Biochemist: The target is a CdiI immunity protein domain-containing protein from Stenotrophomonas: MDPGVSMDEDVNDYFDMIVGSLSLSFGYCLSQSEDLVREYYRKFTDPIFCSSIGMRVQDHDFFFHEGVLGMALRVQYYLVLKGSPRRDAFIDWRKEFMADGG

The starting nanobody, numbered sequentially along its chain, is: QLQLVETGGGLVKPGGSLRLSCVVSGFNIRMFLMAWVRQAPGKELEWVSTINAVVNIAYYEDSVRGRFTISTDNAKNTLYLQMSSLKPEDTAVYYCARSNSPDPGDIEYFDPWGQGTQVTVSS

Structure prediction before any mutation:
């Protein structure tokens, strides 16, 4: 899946893994997960949107730093659940998710 | 059960080389960033290196850049740290860990950790 900024095969595979992880973790079909990941990328790389919800803008390196499952969980937490922008709130939610087998 | 097991530590002379291994079970290393952290005697934990095994992008603490290489064998679910040009100040217990933070060196959010393997660099 190409979020619109890279043609590298490894990067496309990485985003495909995020999409798959989101579907597996939360039961979305692959096309729904793909739409969610694309929407997350569009919104969270937009400095105006990020400022409006009290978050720092994300870039391509951020996605690589977070990892596959971490990015899938961010899509669910911030985009779907509209979770708190406090950094430790996501980390705490993620710990509970990981402990519960997710 | 999540488990990380480090091996490959030992005693080596300055200028020498070692390869550390970390065998992971209970989760797929491709789903996370994986890291090496060290703790020298009497000192705090020090991040060493982190890798994204899918895109093969690695990050290094400045003092090891050019001397250490982090890598993975995804088929064996195993993380490596190839250390060369070793110095006495590299003496430490080396841990592998799974990252749960978008900052590659943010040790506070690493979980789980291995038990560690001792590396001693001495004449």
């Amino acid at each position: 899946m190409d979020p619109g900024v890279s043609m590298d095969e490894d990067v496309n595979d990485y985003f495909d893994m995020i999409v798959g992880s989101l579907s597996l973790s939360f039961g979305y079909c692959l096309s729904q997960s793909e739409d969610l990941v694309r929407e997350y990328y569009r919104k969270f790389t937009d400095p105006i949107f990020c400022s409006s919800i009290g978050m720092r803008v994300q870039d391509h390196d951020f996605f690589f730093h977070e990892g596959v499952l971490g990015m899938a969980l961010r899509v669910q937490y911030y985009l779907v659940l509209k979770g708190s922008p406090r950094r430790d709130a996501f980390i705490d939610w993620r710990k509970e998710f990981m402990a519960d087998g997710g | 059960q999540l488990q990380l097991v480090e091996t490959g530590g030992g005693l080596v002379k300055p200028g020498g080389s070692l390869r550390l291994s970390c065998v992971v079970s209970g989760f797929n290393i491709r789903m996370f960033l994986m890291a090496w952290v060290r703790q020298a005697p009497g000192k705090e934990l020090e991040w060493v290196s982190t890798i994204n095994a899918v895109v093969n992008i690695a990050y290094y603490e400045d003092s090891v850049r050019g001397r250490f290489t982090i890598s993975t064998d995804n088929a064996k679910n195993t993380l490596y740290l190839q250390m060369s040009s070793l110095k006495p100040e590299d003496t430490a217990v080396y841990y592998c860990a799974r990252s749960n933070s978008p900052d590659p060196g943010d040790i506070e959010y690493f979980d789980p950790w291995g038990q560690g393997t001792q590396v001693t660099v001495s004449s």

Structural biologist: Every structure and outcome here comes from prediction rather than measurement.

Biochemist: For the first step, explain what the replacement N100V does to binding.

Structural biologist: It is predicted to impair binding. In the binder's CDR3, N100 rests against target R94 and hydrogen-bonds to it through both backbone and side chain. Valine keeps only the backbone bond and, in this version of the loop, seems to gain nothing in return.

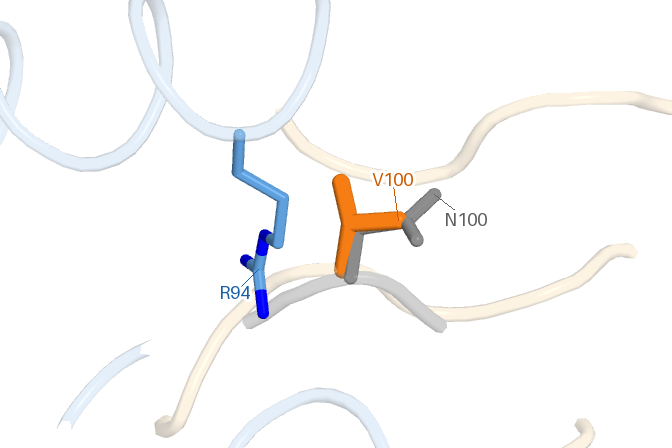
N100V beside target R94, with the old side chain gray, the new one orange and target residues blue. These views use one predicted model apiece and draw its polar contacts as dashes; the text goes by what most predictions agree on, which may be fewer bonds.

Biochemist: If P102Y were made, would binding suffer?

Structural biologist: Yes, predicted binding would suffer. Tyrosine keeps this CDR3 proline's contacts with target F62, H65 and E66, and adds a backbone hydrogen bond to E66. Binder N100 loses its side-chain bond to target R94, though that alone may not explain the decline.

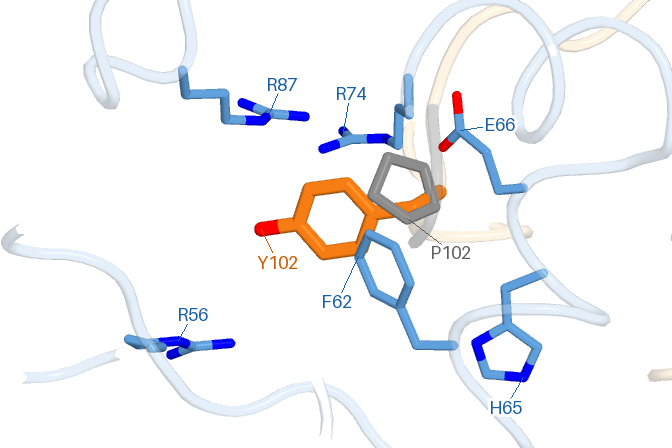
P102Y among target F62, H65, E66, R74 and R87.

Biochemist: What is your verdict on F32E: a help, a hindrance, or neither?

Structural biologist: A large hindrance, by prediction. F32 in CDR1 lies against target L69 and M98, and the variant cannot be placed reliably. A charged glutamate probably suits that hydrophobic patch poorly.

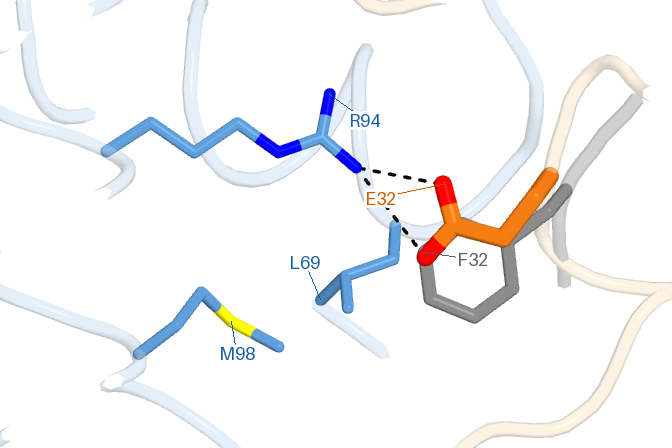
F32E near target L69, R94 and M98.

Biochemist: Rate R30F as positive, negative, or null for affinity.

Structural biologist: Negative, most likely, in the model. R30 in CDR1 leans on target M17. Phenylalanine might seem a good partner for methionine, but the variant's placement is uncertain, so the contacts offer no explanation.

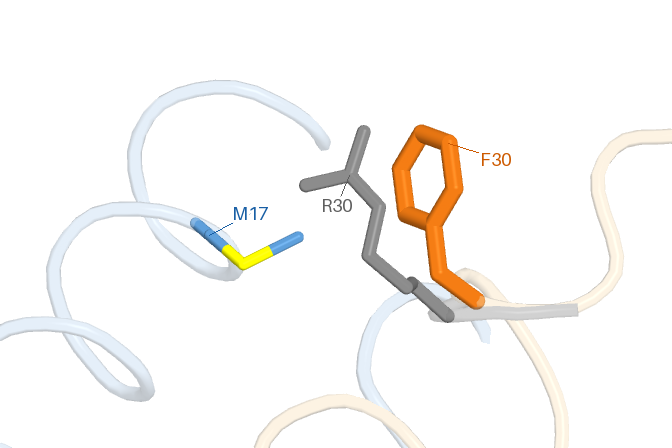
R30F beside target M17.

Biochemist: Does S101H cost us anything in binding?

Structural biologist: Yes, predicted binding weakens. S101 in CDR3 only grazes target H65, E66 and R87, and histidine is similarly marginal, brushing I91 instead of R87. Its bulk may be awkward for the loop, but no clear cause shows.

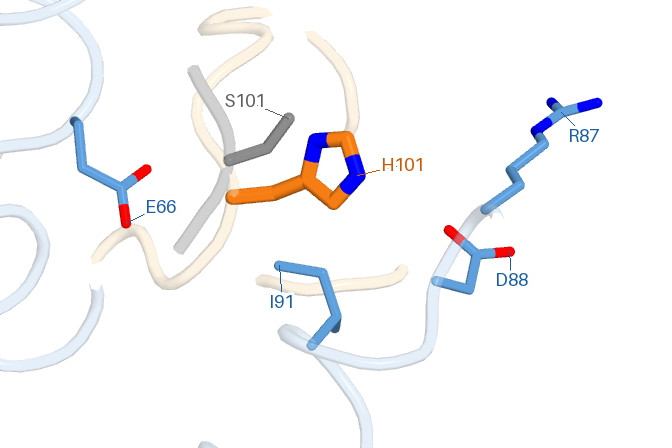
S101H near target E66, R87, D88 and I91.

Biochemist: Explain what N56S, S101G, P102Y and D106N do together.

Structural biologist: They leave predicted binding about unchanged, so the starting design remains the current lead. Binder position 56 in CDR2 has no lasting target contact either way, and 101 stays peripheral. Y102 now lies against target R74 and R87, while D106N gives up a salt bridge to R87. Since P102Y alone does worse, its companions apparently compensate, perhaps through glycine's flexibility.

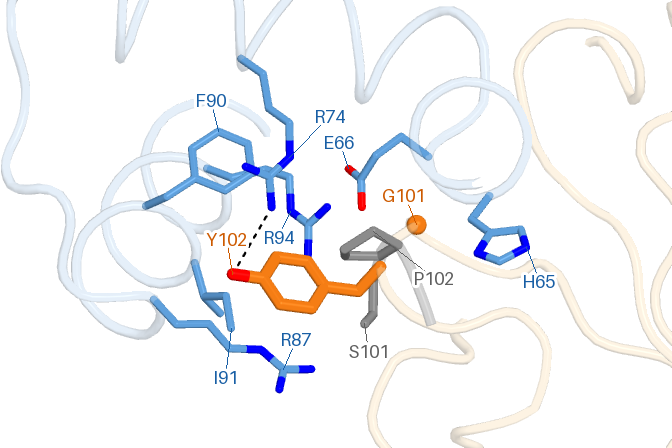
P102Y and S101G among target H65, E66, R74, R87 and R94.

Biochemist: If L33Q, N100Y, P102G and P104Q were made, would binding suffer?

Structural biologist: Yes, it is expected to. In CDR1, Q33 keeps leucine's contact with target H65 and adds bonds to the backbone of F64 and H65. In CDR3, Y100 touches target R94 without asparagine's hydrogen bonds, G102 bonds to target R74, and Q104 leaves H65 for target G54, M55 and R56. The whole binder shifts, separating its V55 from target D10 and breaking its Y59 bond to H65. New hydrogen bonds need not pay for a disturbed fit.

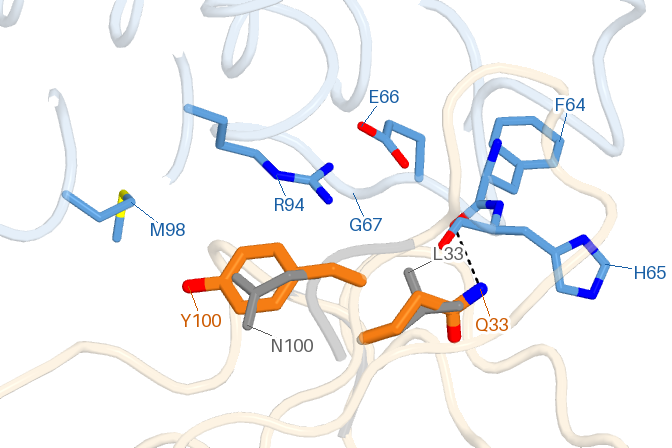
L33Q and N100Y with target F64, H65, E66, R94 and M98.

Biochemist: Could you give me your verdict on M31F, S101G, P104S and D106N?

Structural biologist: A major predicted hindrance, with no dependable binding arrangement. In the current lead, M31 of CDR1 sits against target V68 and pairs backbones with V68 and L69, while binder P104 touches target H65 and binder D106 pairs with target R87. A rigid ring at 31 could disturb the backbone pairing, but this step cannot assign blame.

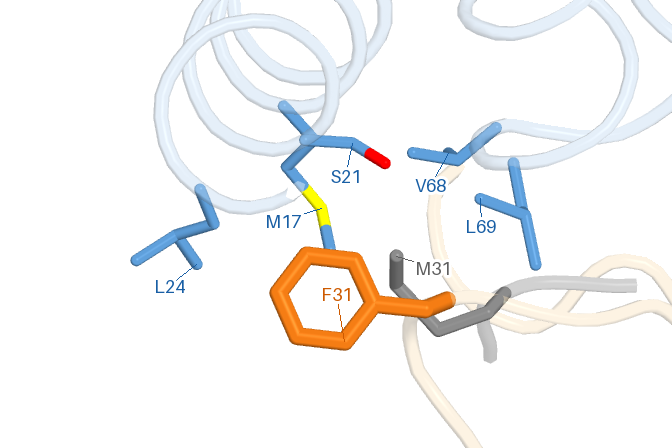
M31F among target M17, S21, L24, V68 and L69.

Biochemist: Rate Y59I, R98K, S101L and P104A together for affinity.

Structural biologist: Strongly negative, by prediction. Binder Y59 and P104 both touch target H65, with Y59 also hydrogen-bonding to it, whereas binder R98 and S101 hardly reach the target. Isoleucine cannot make that bond, which may contribute, but the variant has no trustworthy placement to inspect.

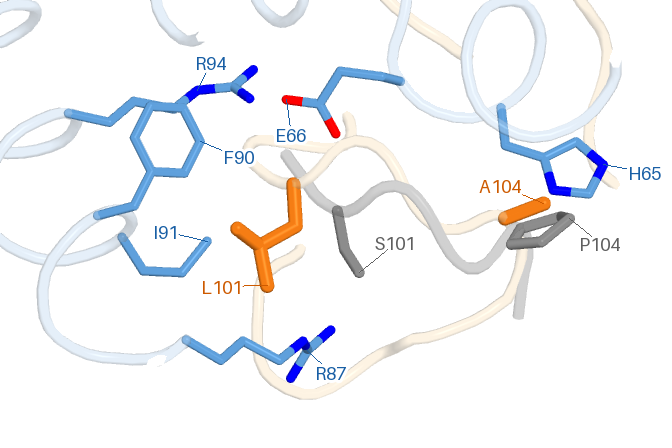
S101L and P104A, laid onto the earlier design's pose, near target H65, E66, R87 and R94.

Biochemist: Does R98I cost us anything?

Structural biologist: Yes, a great deal of predicted binding, and the docking becomes uncertain. Binder R98 merely brushes target M98, so direct contacts don't explain it. Sitting at the base of CDR3, the arginine may support the loop's shape.

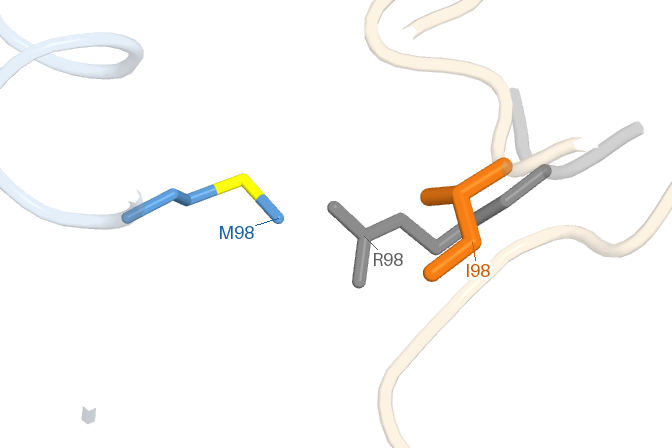
R98I near target M98.

Biochemist: Explain what V55L does to binding.

Structural biologist: It enhances predicted binding and joins the current lead. Both side chains at this CDR2 position nestle against target D10, Y14 and F64. With the partners unchanged, the longer leucine probably fills the space beside the aromatic rings better.

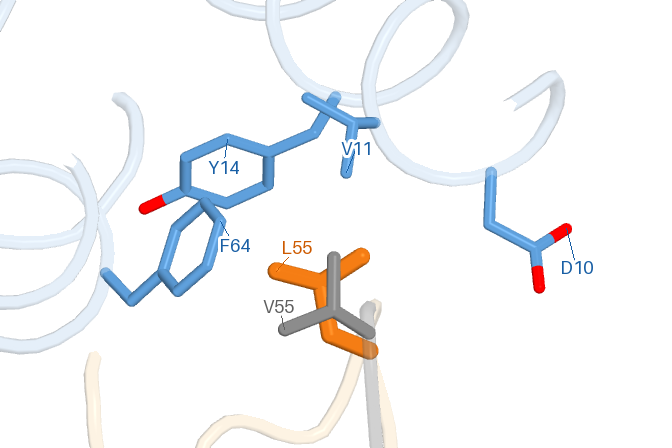
V55L among target D10, V11, Y14 and F64.

Biochemist: If M31L, S101G, P104G and Y109F were added, would binding suffer?

Structural biologist: Yes, modelled binding would suffer. L31 preserves methionine's contacts with target V68 and L69, and G101 remains marginal. But G104 nearly lets go of target H65, and F109 keeps target I91 while losing R87. Binder N100 also loosens from target R94. A slacker CDR3 is a plausible cause, though no replacement is isolated.

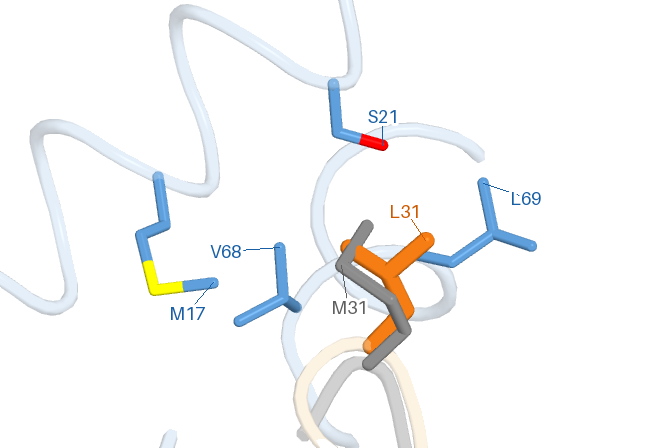
M31L among target M17, S21, V68 and L69.

Biochemist: Is P102N a help, a hindrance, or neither?

Structural biologist: A predicted help, and it is carried forward alongside V55L. Like proline, asparagine contacts target F62 and E66 and makes a backbone bond to H65. Meanwhile binder N100 loses its packing and side-chain bond with target R94, and binder Y109 leaves target R87. The contacts don't explain the gain, but they suggest the R94 bond is dispensable.

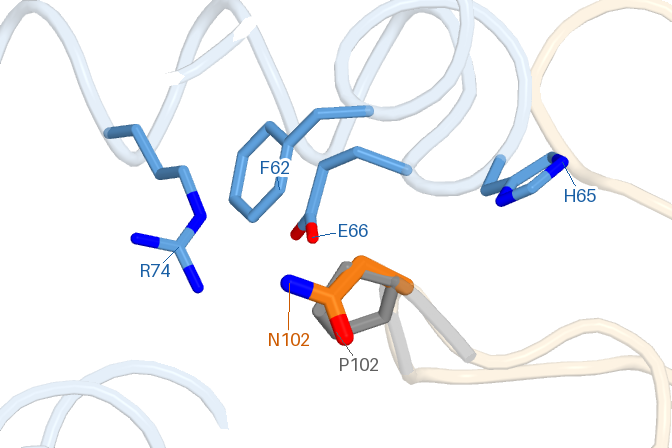
P102N beside target F62, H65, E66 and R74.

Biochemist: Rate N100V, S101G, P104S and Y109L as a set.

Structural biologist: Positive, most likely, for predicted affinity, and all four enter the current lead. N100 hardly reaches target R94 by now, whereas V100 settles against target L69, R94 and M98 and pairs backbones with G70. G101 stays peripheral, S104 releases target H65, and L109 keeps target I91. Binder L33 moves from target H65 to E66 and G67, and binder D103 gains a salt bridge with target R87, though binder M31 loses its bond to target V68. The altered loop may let valine reach a hydrophobic patch it misses in the starting design, but the gain belongs to the set.

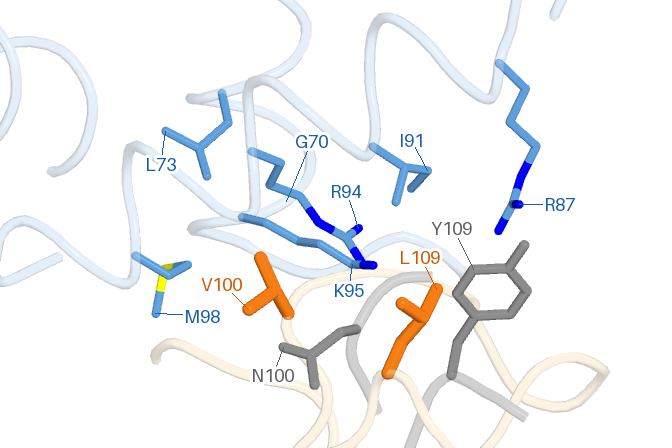
N100V and Y109L among target G70, L73, I91, R94 and M98.

Biochemist: Does V54F cost us anything?

Structural biologist: Yes, computed binding drops. V54 in CDR2 fits against target Y14 and M17. Phenylalanine keeps both and reaches D13, but binder R30 loses target M17 and binder L55 loses target D10. The ring seems to crowd its neighbours.

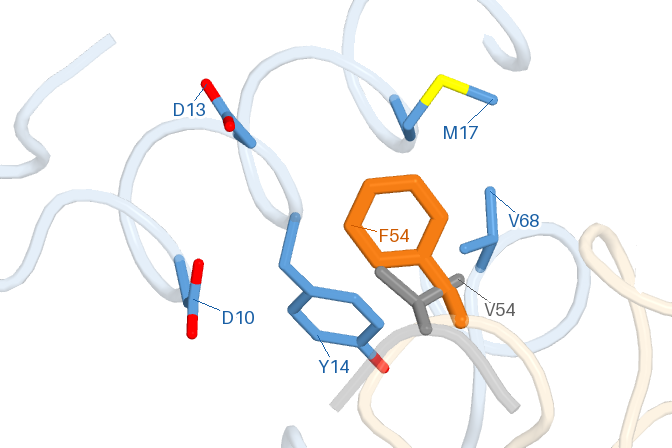
V54F near target D10, D13, Y14 and M17.

Biochemist: Explain what N52Y does to binding.

Structural biologist: It severely impairs predicted binding, leaving no reliable placement. N52 in CDR2 hydrogen-bonds to the backbone of target F64. Tyrosine is probably too large to reproduce that close polar contact.

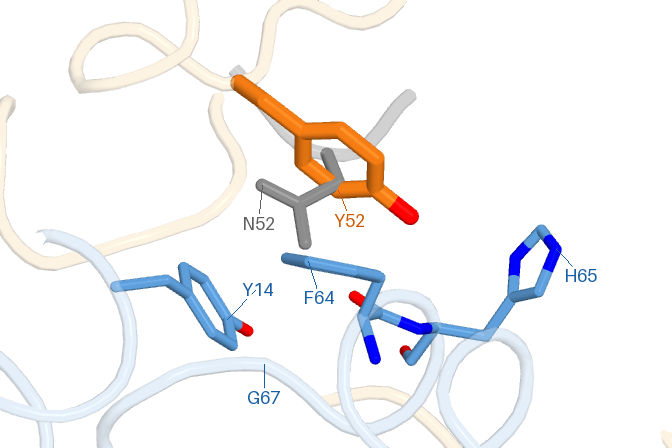
N52Y beside target Y14, F64, H65 and G67.

Biochemist: If M31I, V100N, G105R and D106N were made, would binding suffer?

Structural biologist: Yes, badly, according to the prediction, and the new contacts cannot be read with confidence. The set alters binder M31 beside target V68 and L69, makes position 100 polar, and removes the charge that pairs binder D106 with target R87. Binder G105 has no stable contact, though arginine there could restrict the loop. Any of these might contribute.

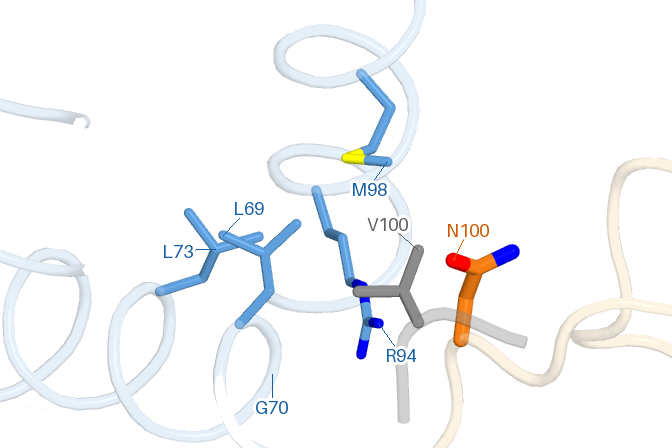
V100N, from the combined replacements, near target L69, G70, R94 and M98.

Biochemist: And your verdict on V100N alone?

Structural biologist: A hindrance in the model. Asparagine makes a backbone bond to target R94 but gives up valine's packing against L69, R94 and M98 and its bond to G70. Binder D106 also loses its salt bridge to target R87. Valine is thus favored in this loop and asparagine in the starting one, so the preference appears to depend on the surrounding residues.

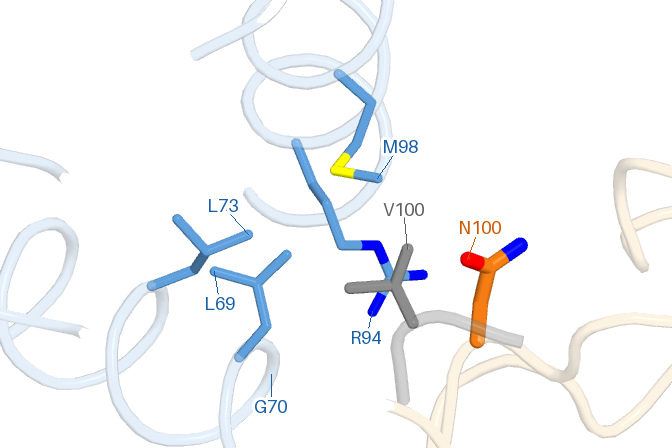
V100N alone near target L69, G70, L73, R94 and M98.

Biochemist: Which design comes out best overall?

Structural biologist: The one carrying V55L, N100V, S101G, P102N, P104S and Y109L. It is predicted to bind far better than the start, with a confidently modelled interface: QLQLVETGGGLVKPGGSLRLSCVVSGFNIRMFLMAWVRQAPGKELEWVSTINAVLNIAYYEDSVRGRFTISTDNAKNTLYLQMSSLKPEDTAVYYCARSVGNDSGDIELFDPWGQGTQVTVSS

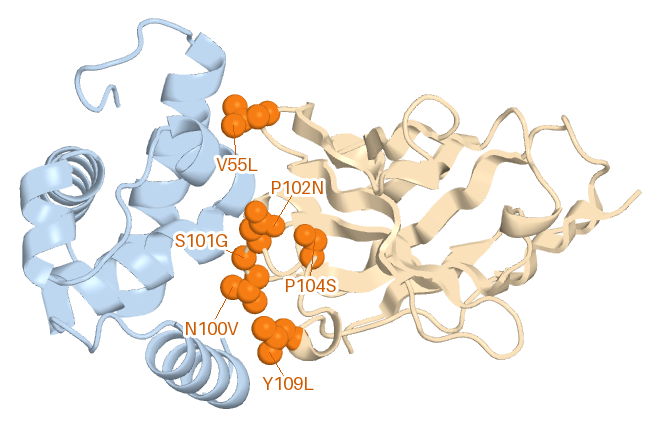
The final complex, with the target pale blue, the binder pale orange and side chains that differ from the start as orange spheres.

Biochemist: So what does this target want from a binder?

Structural biologist: The predictions favor well-sized hydrophobic side chains backed by a few polar anchors. In CDR2, that means leucine at 55 against target D10, V11, Y14 and F64, a compact valine at 54 against Y14 and M17, and asparagine at 52 bonding to the F64 backbone. Binder I57 and Y59 cover target F64 and H65.

In CDR1, they favor keeping R30 against target M17, M31 along target V68 and L69, and F32 against L69. In CDR3, valine at 100 suits target L69, R94 and M98, provided the surrounding loop is remodelled too, and asparagine does better than proline at 102. Binder L109 meets target I91, while acidic D103 pairs with target R87 and R94, and D106 with R87, though none of these is tested alone.

The predictions argue against aromatic replacements at binder positions 30, 52 and 54, a negative charge at 32, and trading R98 for a hydrophobic residue, however little it touches the target.